Mutating a nanobody against a carboxypeptidase regulatory-like domain

An arginine, lying beside a glutamate, stands out on a patch of β-strands and loops otherwise rich in threonine. This is the site on the target, a carboxypeptidase regulatory-like domain-containing protein from unclassified Acidobacteriota. Every structure and outcome described here comes from computational prediction, and none has been measured.

Target sequence: MRGVTRTWFVFLLVFLFPGLLPTSSAWAQIATAELNGRVTDESGAVLPGATVTVTQTATGLVRTVVTESTGTYLISNLPTGPYRLEVMLQGFRTYVQTGIVLQVGATPIINAVLASSRSGSSSCRCRAVRSPTSS

Starting nanobody: QVQLVESGGGLVQAGGSLRLSCAASGITGYVLRNGWYRQAPGKERELVAGIFGSDGATYYADSVKGRFTISRDNAKNTVYLQMNSLKPEDTAVYYCAAVELGDGLYTYWGQGTQVTVSS

Structure prediction before any mutation:
Amino acid sequence: MRGVTRTWFVFLLVFLFPGLLPTSSAWAQIATAELNGRVTDESGAVLPGATVTVTQTATGLVRTVVTESTGTYLISNLPTGPYRLEVMLQGFRTYVQTGIVLQVGATPIINAVLASSRSGSSSCRCRAVRSPTSS
Amino acid sequence: QVQLVESGGGLVQAGGSLRLSCAASGITGYVLRNGWYRQAPGKERELVAGIFGSDGATYYADSVKGRFTISRDNAKNTVYLQMNSLKPEDTAVYYCAAVELGDGLYTYWGQGTQVTVSS
């Protein structure tokens, strides 16, 4: 019968049409996805040194990064799938976001606003100068 | 000196149930999550279930969803996996894991417990 050339022919046609790829926006050579964003407190002040942890709930893969001096973070080379993001900083309640589904080449921006912990005086949202009283 | 000790494995007929336990000691930092993984002969280790420390939310591999339940007893530092409606495909060595968040991520593994489901 005549099956062999048909299968091979279909394979070739798919391979020869790179122009129909929407140049995938040529954003990058991407085999995976990225997450990025900014972490702030309730006043909008950036929060450096916050720990951003993502867990891929289909596989249990976990990644962590620390926010930069600008409060920003980037987590690259993430496999596709469903994710949960947690942001932790001492003196703040843990921020949790679920329902993040990463697709190939996705670069969603997830911004987190951390609420201060209820257990004591706020950390220095007020930038209260610890005034030395030398007497 | 973190130790994770699994127990509760064994031989069971298809359709049966087992409950695995994982007793943890020596973890002094924040436990981000606990998990159960399994590895069948000739296959890669795979996620079975997990539970987050922050809010107790659970997550499951599609192959076990609706049949298995993970839970945690914080007073005993013990994580459980209730396995119902067992199938021969569930035959594997089951490992518990804990992810501690300190100044980085630290993952601890138990030694594993064999679960065998006969048809």

Residues are numbered sequentially along each chain, without an antibody numbering scheme, which makes the target's charged pair R84 and E86. Each mutant is built from and compared with the working design, meaning the best so far.

Q: What happens with Y30A, which removes an aromatic side chain from the binder's CDR1?

A: The mutant is inferior by the score, and Y30 stays. The tyrosine rests against target M88, a good pairing of a ring with a polarizable, sulfur-containing side chain. Alanine keeps no stable contact, presumably because it is too short. Elsewhere, binder R33 loses its packing against target T55, as does binder L105 against target R63.

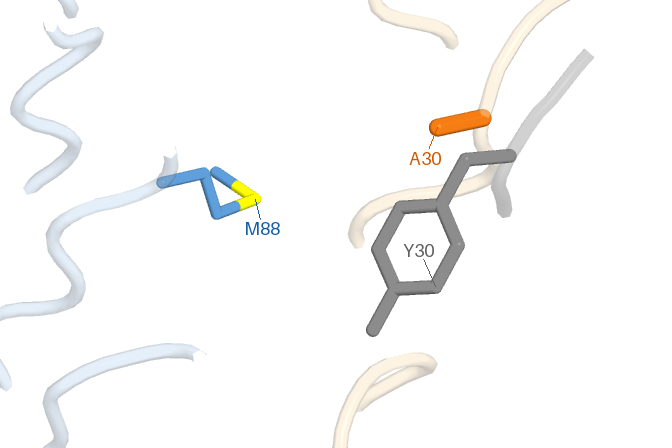
Y30A is shown near target M88, with the old side chain gray, the new one orange and the target residue blue. Each close-up shows one of several predicted models, with close polar atoms joined by dashes; a bond that most other predictions lack is treated as absent in the text.

Q: How does F52W, which enlarges an aromatic side chain in CDR2, compare?

A: It is about level by the score and is not adopted. Phenylalanine lies against target T55 and R84, and tryptophan keeps both while also reaching T57. Binder Y59 gains contact with target A58, but binder L47 loses it, and binder R33 parts from target T55. There seems to be room for a larger ring, with no net benefit.

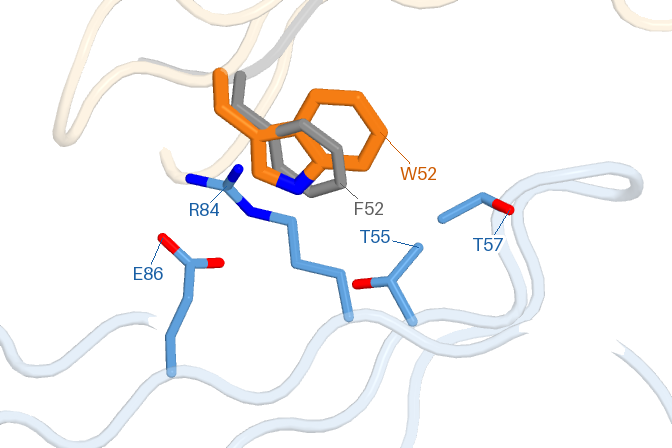
F52W is shown with target T55, T57, R84 and E86.

Q: What about F52L, an aliphatic side chain at the same position?

A: This mutation is computed to be strongly unfavorable and is dropped. The mutant cannot be placed reliably on the target, so its contacts are unknown. Leucine is still hydrophobic, which suggests that target T55 and R84 call for the broad, flat face of a ring.

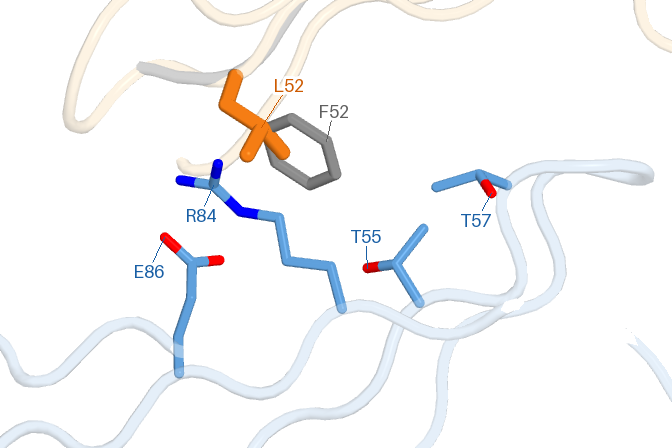
F52L is overlaid on the working design's pose, with target T55, T57, R84 and E86.

Q: How does F52T, with a small, hydroxyl-bearing side chain, fare?

A: It is far inferior by the score, so F52 remains. Again no dependable complex emerges. Threonine probably cannot fill the space the ring occupies against target T55 and R84, and it offers the arginine no aromatic surface.

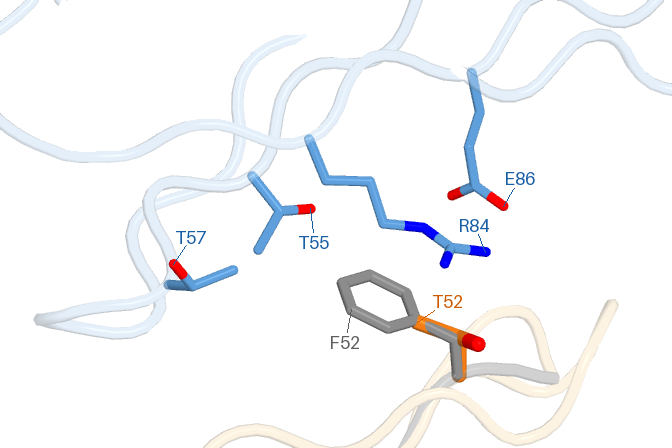
F52T is superimposed on the earlier pose beside target T55, T57, R84 and E86.

Q: What follows from D55N, which turns a CDR2 carboxylate into an amide?

A: The change is computed to be highly unfavorable, and D55 is kept. The aspartate forms a salt bridge with target R84, whereas the mutant has no convincing binding arrangement. Since asparagine is nearly the same size and shape, the missing negative charge is the likeliest cause.

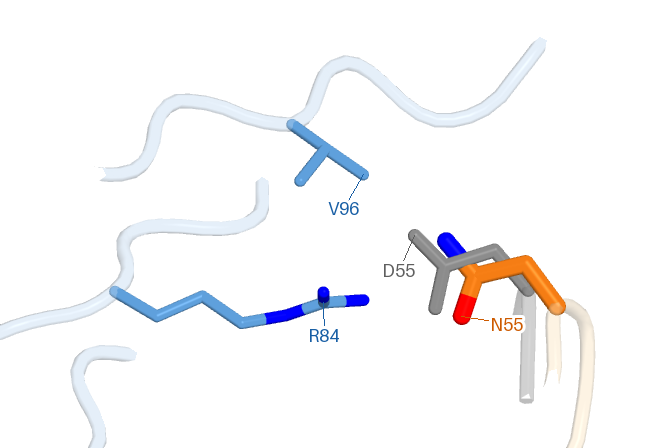
D55N is laid onto the earlier pose next to target R84 and V96.

Q: In CDR3, what is the effect of shortening a leucine with L105V?

A: By the score the mutant is inferior, and it is set aside. Leucine extends along target V62, R63 and T64, while valine touches only T64. Binder L32 also loses contact with target T53. The shorter, β-branched side chain appears to cover too little of this strand.

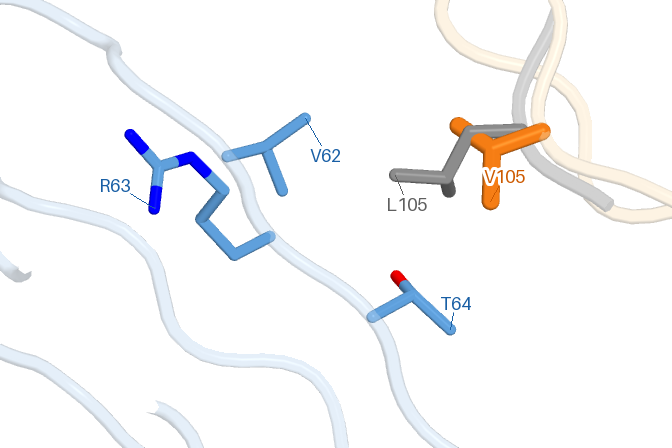
L105V is shown along target V62, R63 and T64.

Q: What does Y59R do, placing a positive charge in CDR2?

A: It is computed to be unfavorable, leaving Y59 in place. Tyrosine and arginine both lean on T57 in a target loop, although the mutant loses the packing between binder R33 and target T55. The local contacts do not explain the result, but a rigid ring may suit the loop better than a flexible, charged chain.

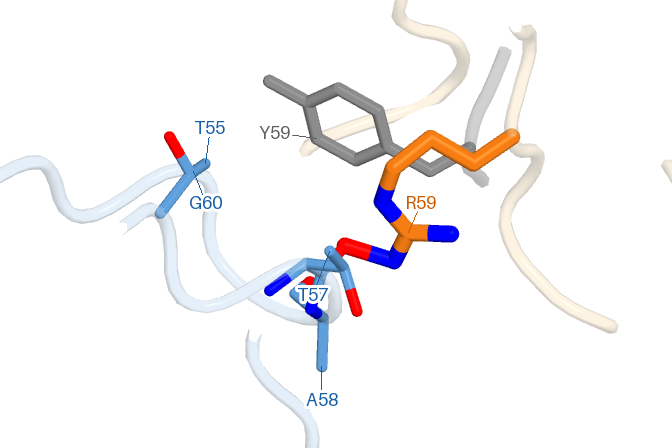
Y59R is shown with target T55, T57, A58 and G60.

Q: How does the lysine of F52K, also in CDR2, perform?

A: The mutant is far inferior by the score and is discarded. The prediction settles on no trustworthy placement. Lysine removes the ring that meets target T55 and R84, and would put a positive charge near that arginine. Repulsion may contribute, but neutral leucine and threonine also do very poorly, so loss of the ring is the shared explanation.

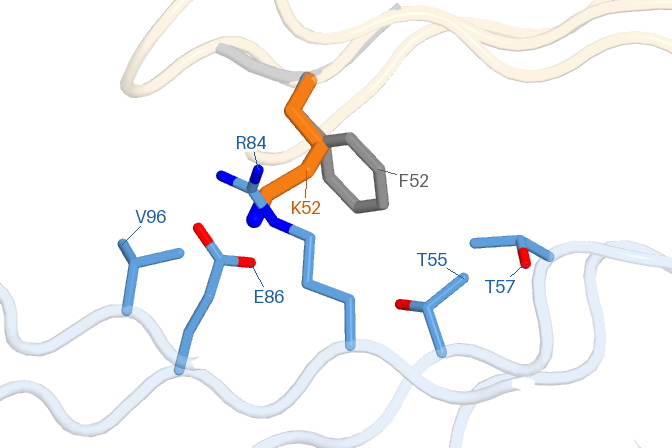
F52K is overlaid on the earlier pose among target T55, T57, R84, E86 and V96.

Q: What comes of L105Q, which puts a polar amide into CDR3?

A: This mutant is superior by the score and becomes the working design. Leucine offers only packing against target V62, R63 and T64. Glutamine still lies against V62 and T64, and adds hydrogen bonds to the backbone of both and to the T64 side chain. Its reach and its amide seem to suit the strand's exposed polar groups. That apparently outweighs the packing lost between binder R33 and target T55 and G60, and between binder L101 and target T51.

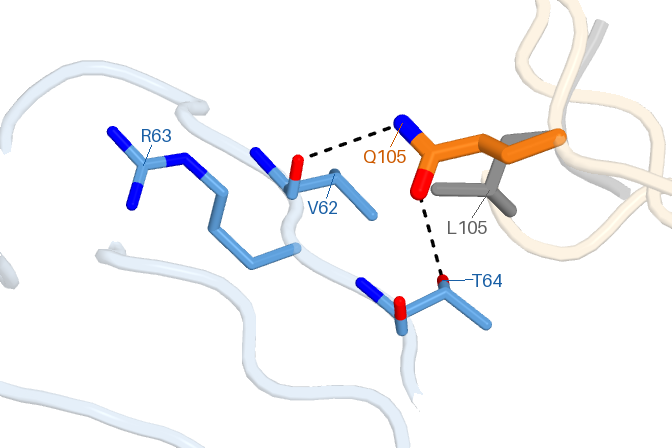
L105Q is shown beside target V62, R63 and T64.

Q: With Q105 in place, what results from L101T, also in CDR3?

A: The mutation is computed to be very unfavorable, and L101 is retained. In the working design this leucine only grazes target T51, T53, T64 and M88. Threonine holds no lasting contact, while binder R33 gains packing against target G60 and V62. These changes do not account for so large a drop; perhaps leucine helps shape CDR3.

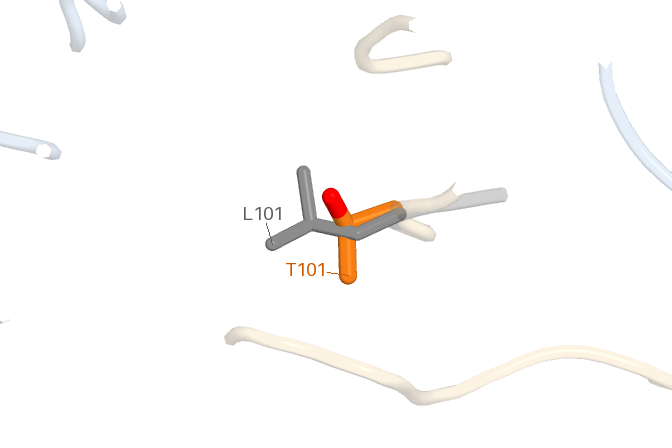
L101T is shown with the previous binder overlaid on the mutant's pose.

Q: What is the effect of S54D, which adds a negative charge next to binder D55?

A: It proves far inferior by the score, so S54 stays. Serine hydrogen-bonds to both R84 and E86 of the target, while the mutant yields no reliable complex. A hydroxyl can both accept and donate, which suits neighbors of opposite charge. Aspartate might attract R84, but it cannot ordinarily donate to E86 and would probably repel it.

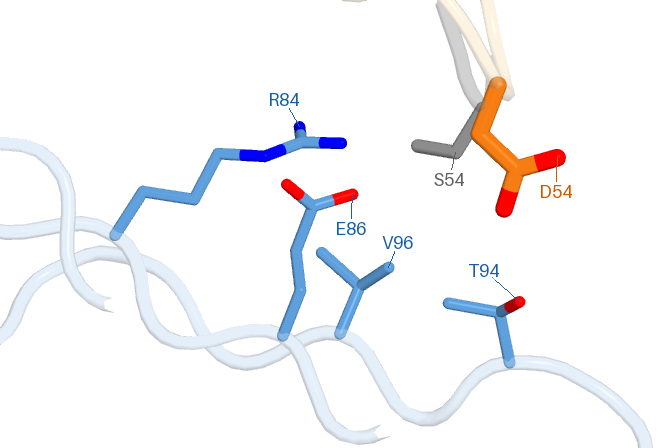
S54D is laid onto the earlier pose with target R84, E86, T94 and V96.

Q: How does Y59R fare in the design that carries Q105?

A: Here it is computed to be strongly unfavorable, and it is again left out. Either side chain contacts target T57, and in the mutant binder R33 gains packing against target G60, so the contacts leave the penalty unexplained. Tyrosine is preferred in both backgrounds, by a wider margin in this one.

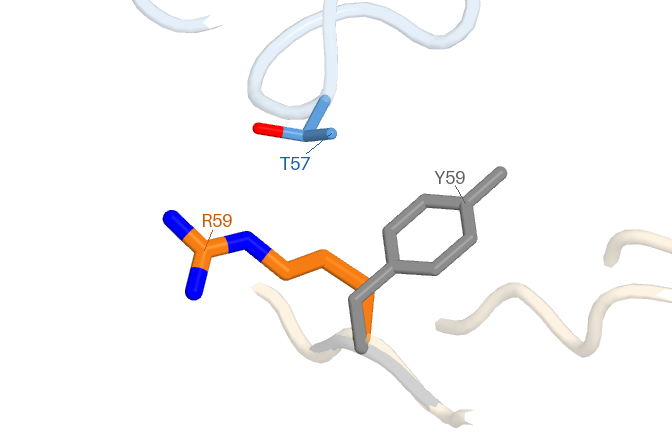
Y59R is shown near target T57, with the previous binder overlaid on the mutant's pose.

Q: Back in CDR1, what happens when Y30K trades the ring for a long, positive side chain?

A: The result is inferior by the score, and the working design is unchanged. Lysine touches target M88 as tyrosine does. Binder L32 also gains contact with M88, and binder R33 with target G60 and V62. Added contacts thus need not mean improvement, and a slender chain is plausibly a poorer partner for methionine than a ring.

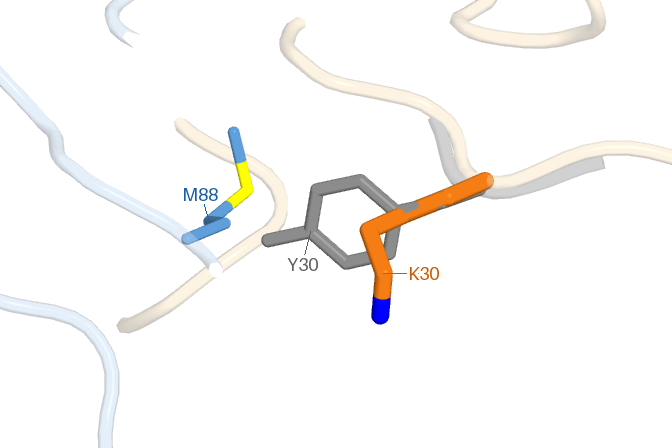
Y30K is shown next to target M88.

Q: And Y30D, with a short, negative side chain there?

A: This mutation is computed to be highly unfavorable and is not kept. The tyrosine's contact with target M88 disappears, and aspartate finds no steady partner. Binder L32 trades target T53 for M88, and binder R33 picks up target V62. Like alanine, aspartate seems too short, and its charge beside a nonpolar residue may add to the cost.

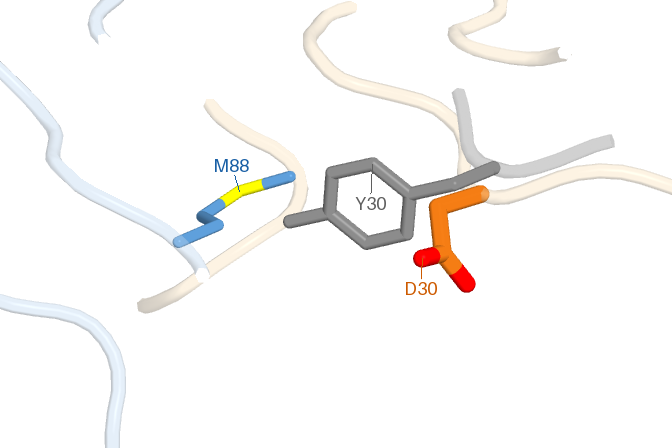
Y30D is shown with target M88.

Q: What does R33K do, exchanging one positive side chain for another in CDR1?

A: It is computed to be favorable and is carried forward. In the working design, arginine only brushes target G60. Lysine fits against target T55 and V62 and hydrogen-bonds to the G60 backbone, recovering interactions like those arginine makes in the starting design. Target V62 also gains contact with binder L32 while losing it with binder V99. As the charge is unchanged, the gain probably reflects the fit of lysine's slimmer tip.

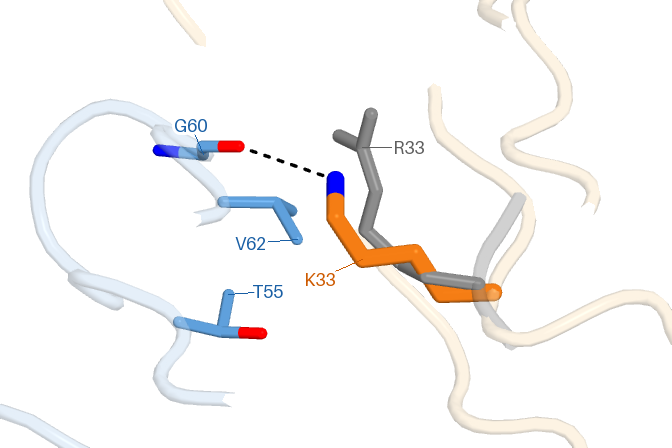
R33K is shown with target T55, G60 and V62.

The best design overall combines L105Q and R33K, and by the score it is far superior to the starting nanobody.

Its sequence: QVQLVESGGGLVQAGGSLRLSCAASGITGYVLKNGWYRQAPGKERELVAGIFGSDGATYYADSVKGRFTISRDNAKNTVYLQMNSLKPEDTAVYYCAAVELGDGQYTYWGQGTQVTVSS

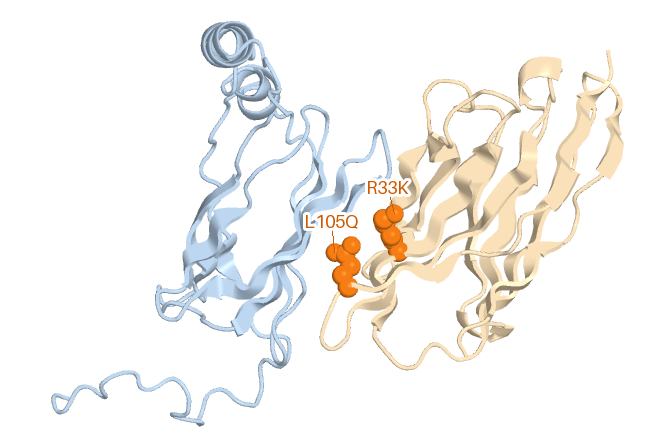
The whole final complex is shown with the target pale blue, the binder pale orange and the side chains introduced by R33K and L105Q as orange spheres.

Around target R84, the predictions favor a closely matched CDR2: an aromatic ring at binder position 52, a serine at 54 that bonds to both R84 and E86, and a negative charge at 55. Across the rest of the site they favor side chains that combine packing with hydrogen bonds to the target's backbone, namely binder K33 at target G60 and binder Q105 at target V62, with Q105 also bonding to T64. They also prefer binder Y30 against target M88, binder Y59 against target T57, and binder L101 despite its light contact. Framework L47 meets target A58 and T59 but is untested.

For predicted binding, the binder changes to avoid are removing the ring at 30, 52 or 59, neutralizing D55, placing an acid at 54 beside target E86, and putting a short, β-branched side chain at 101 or 105.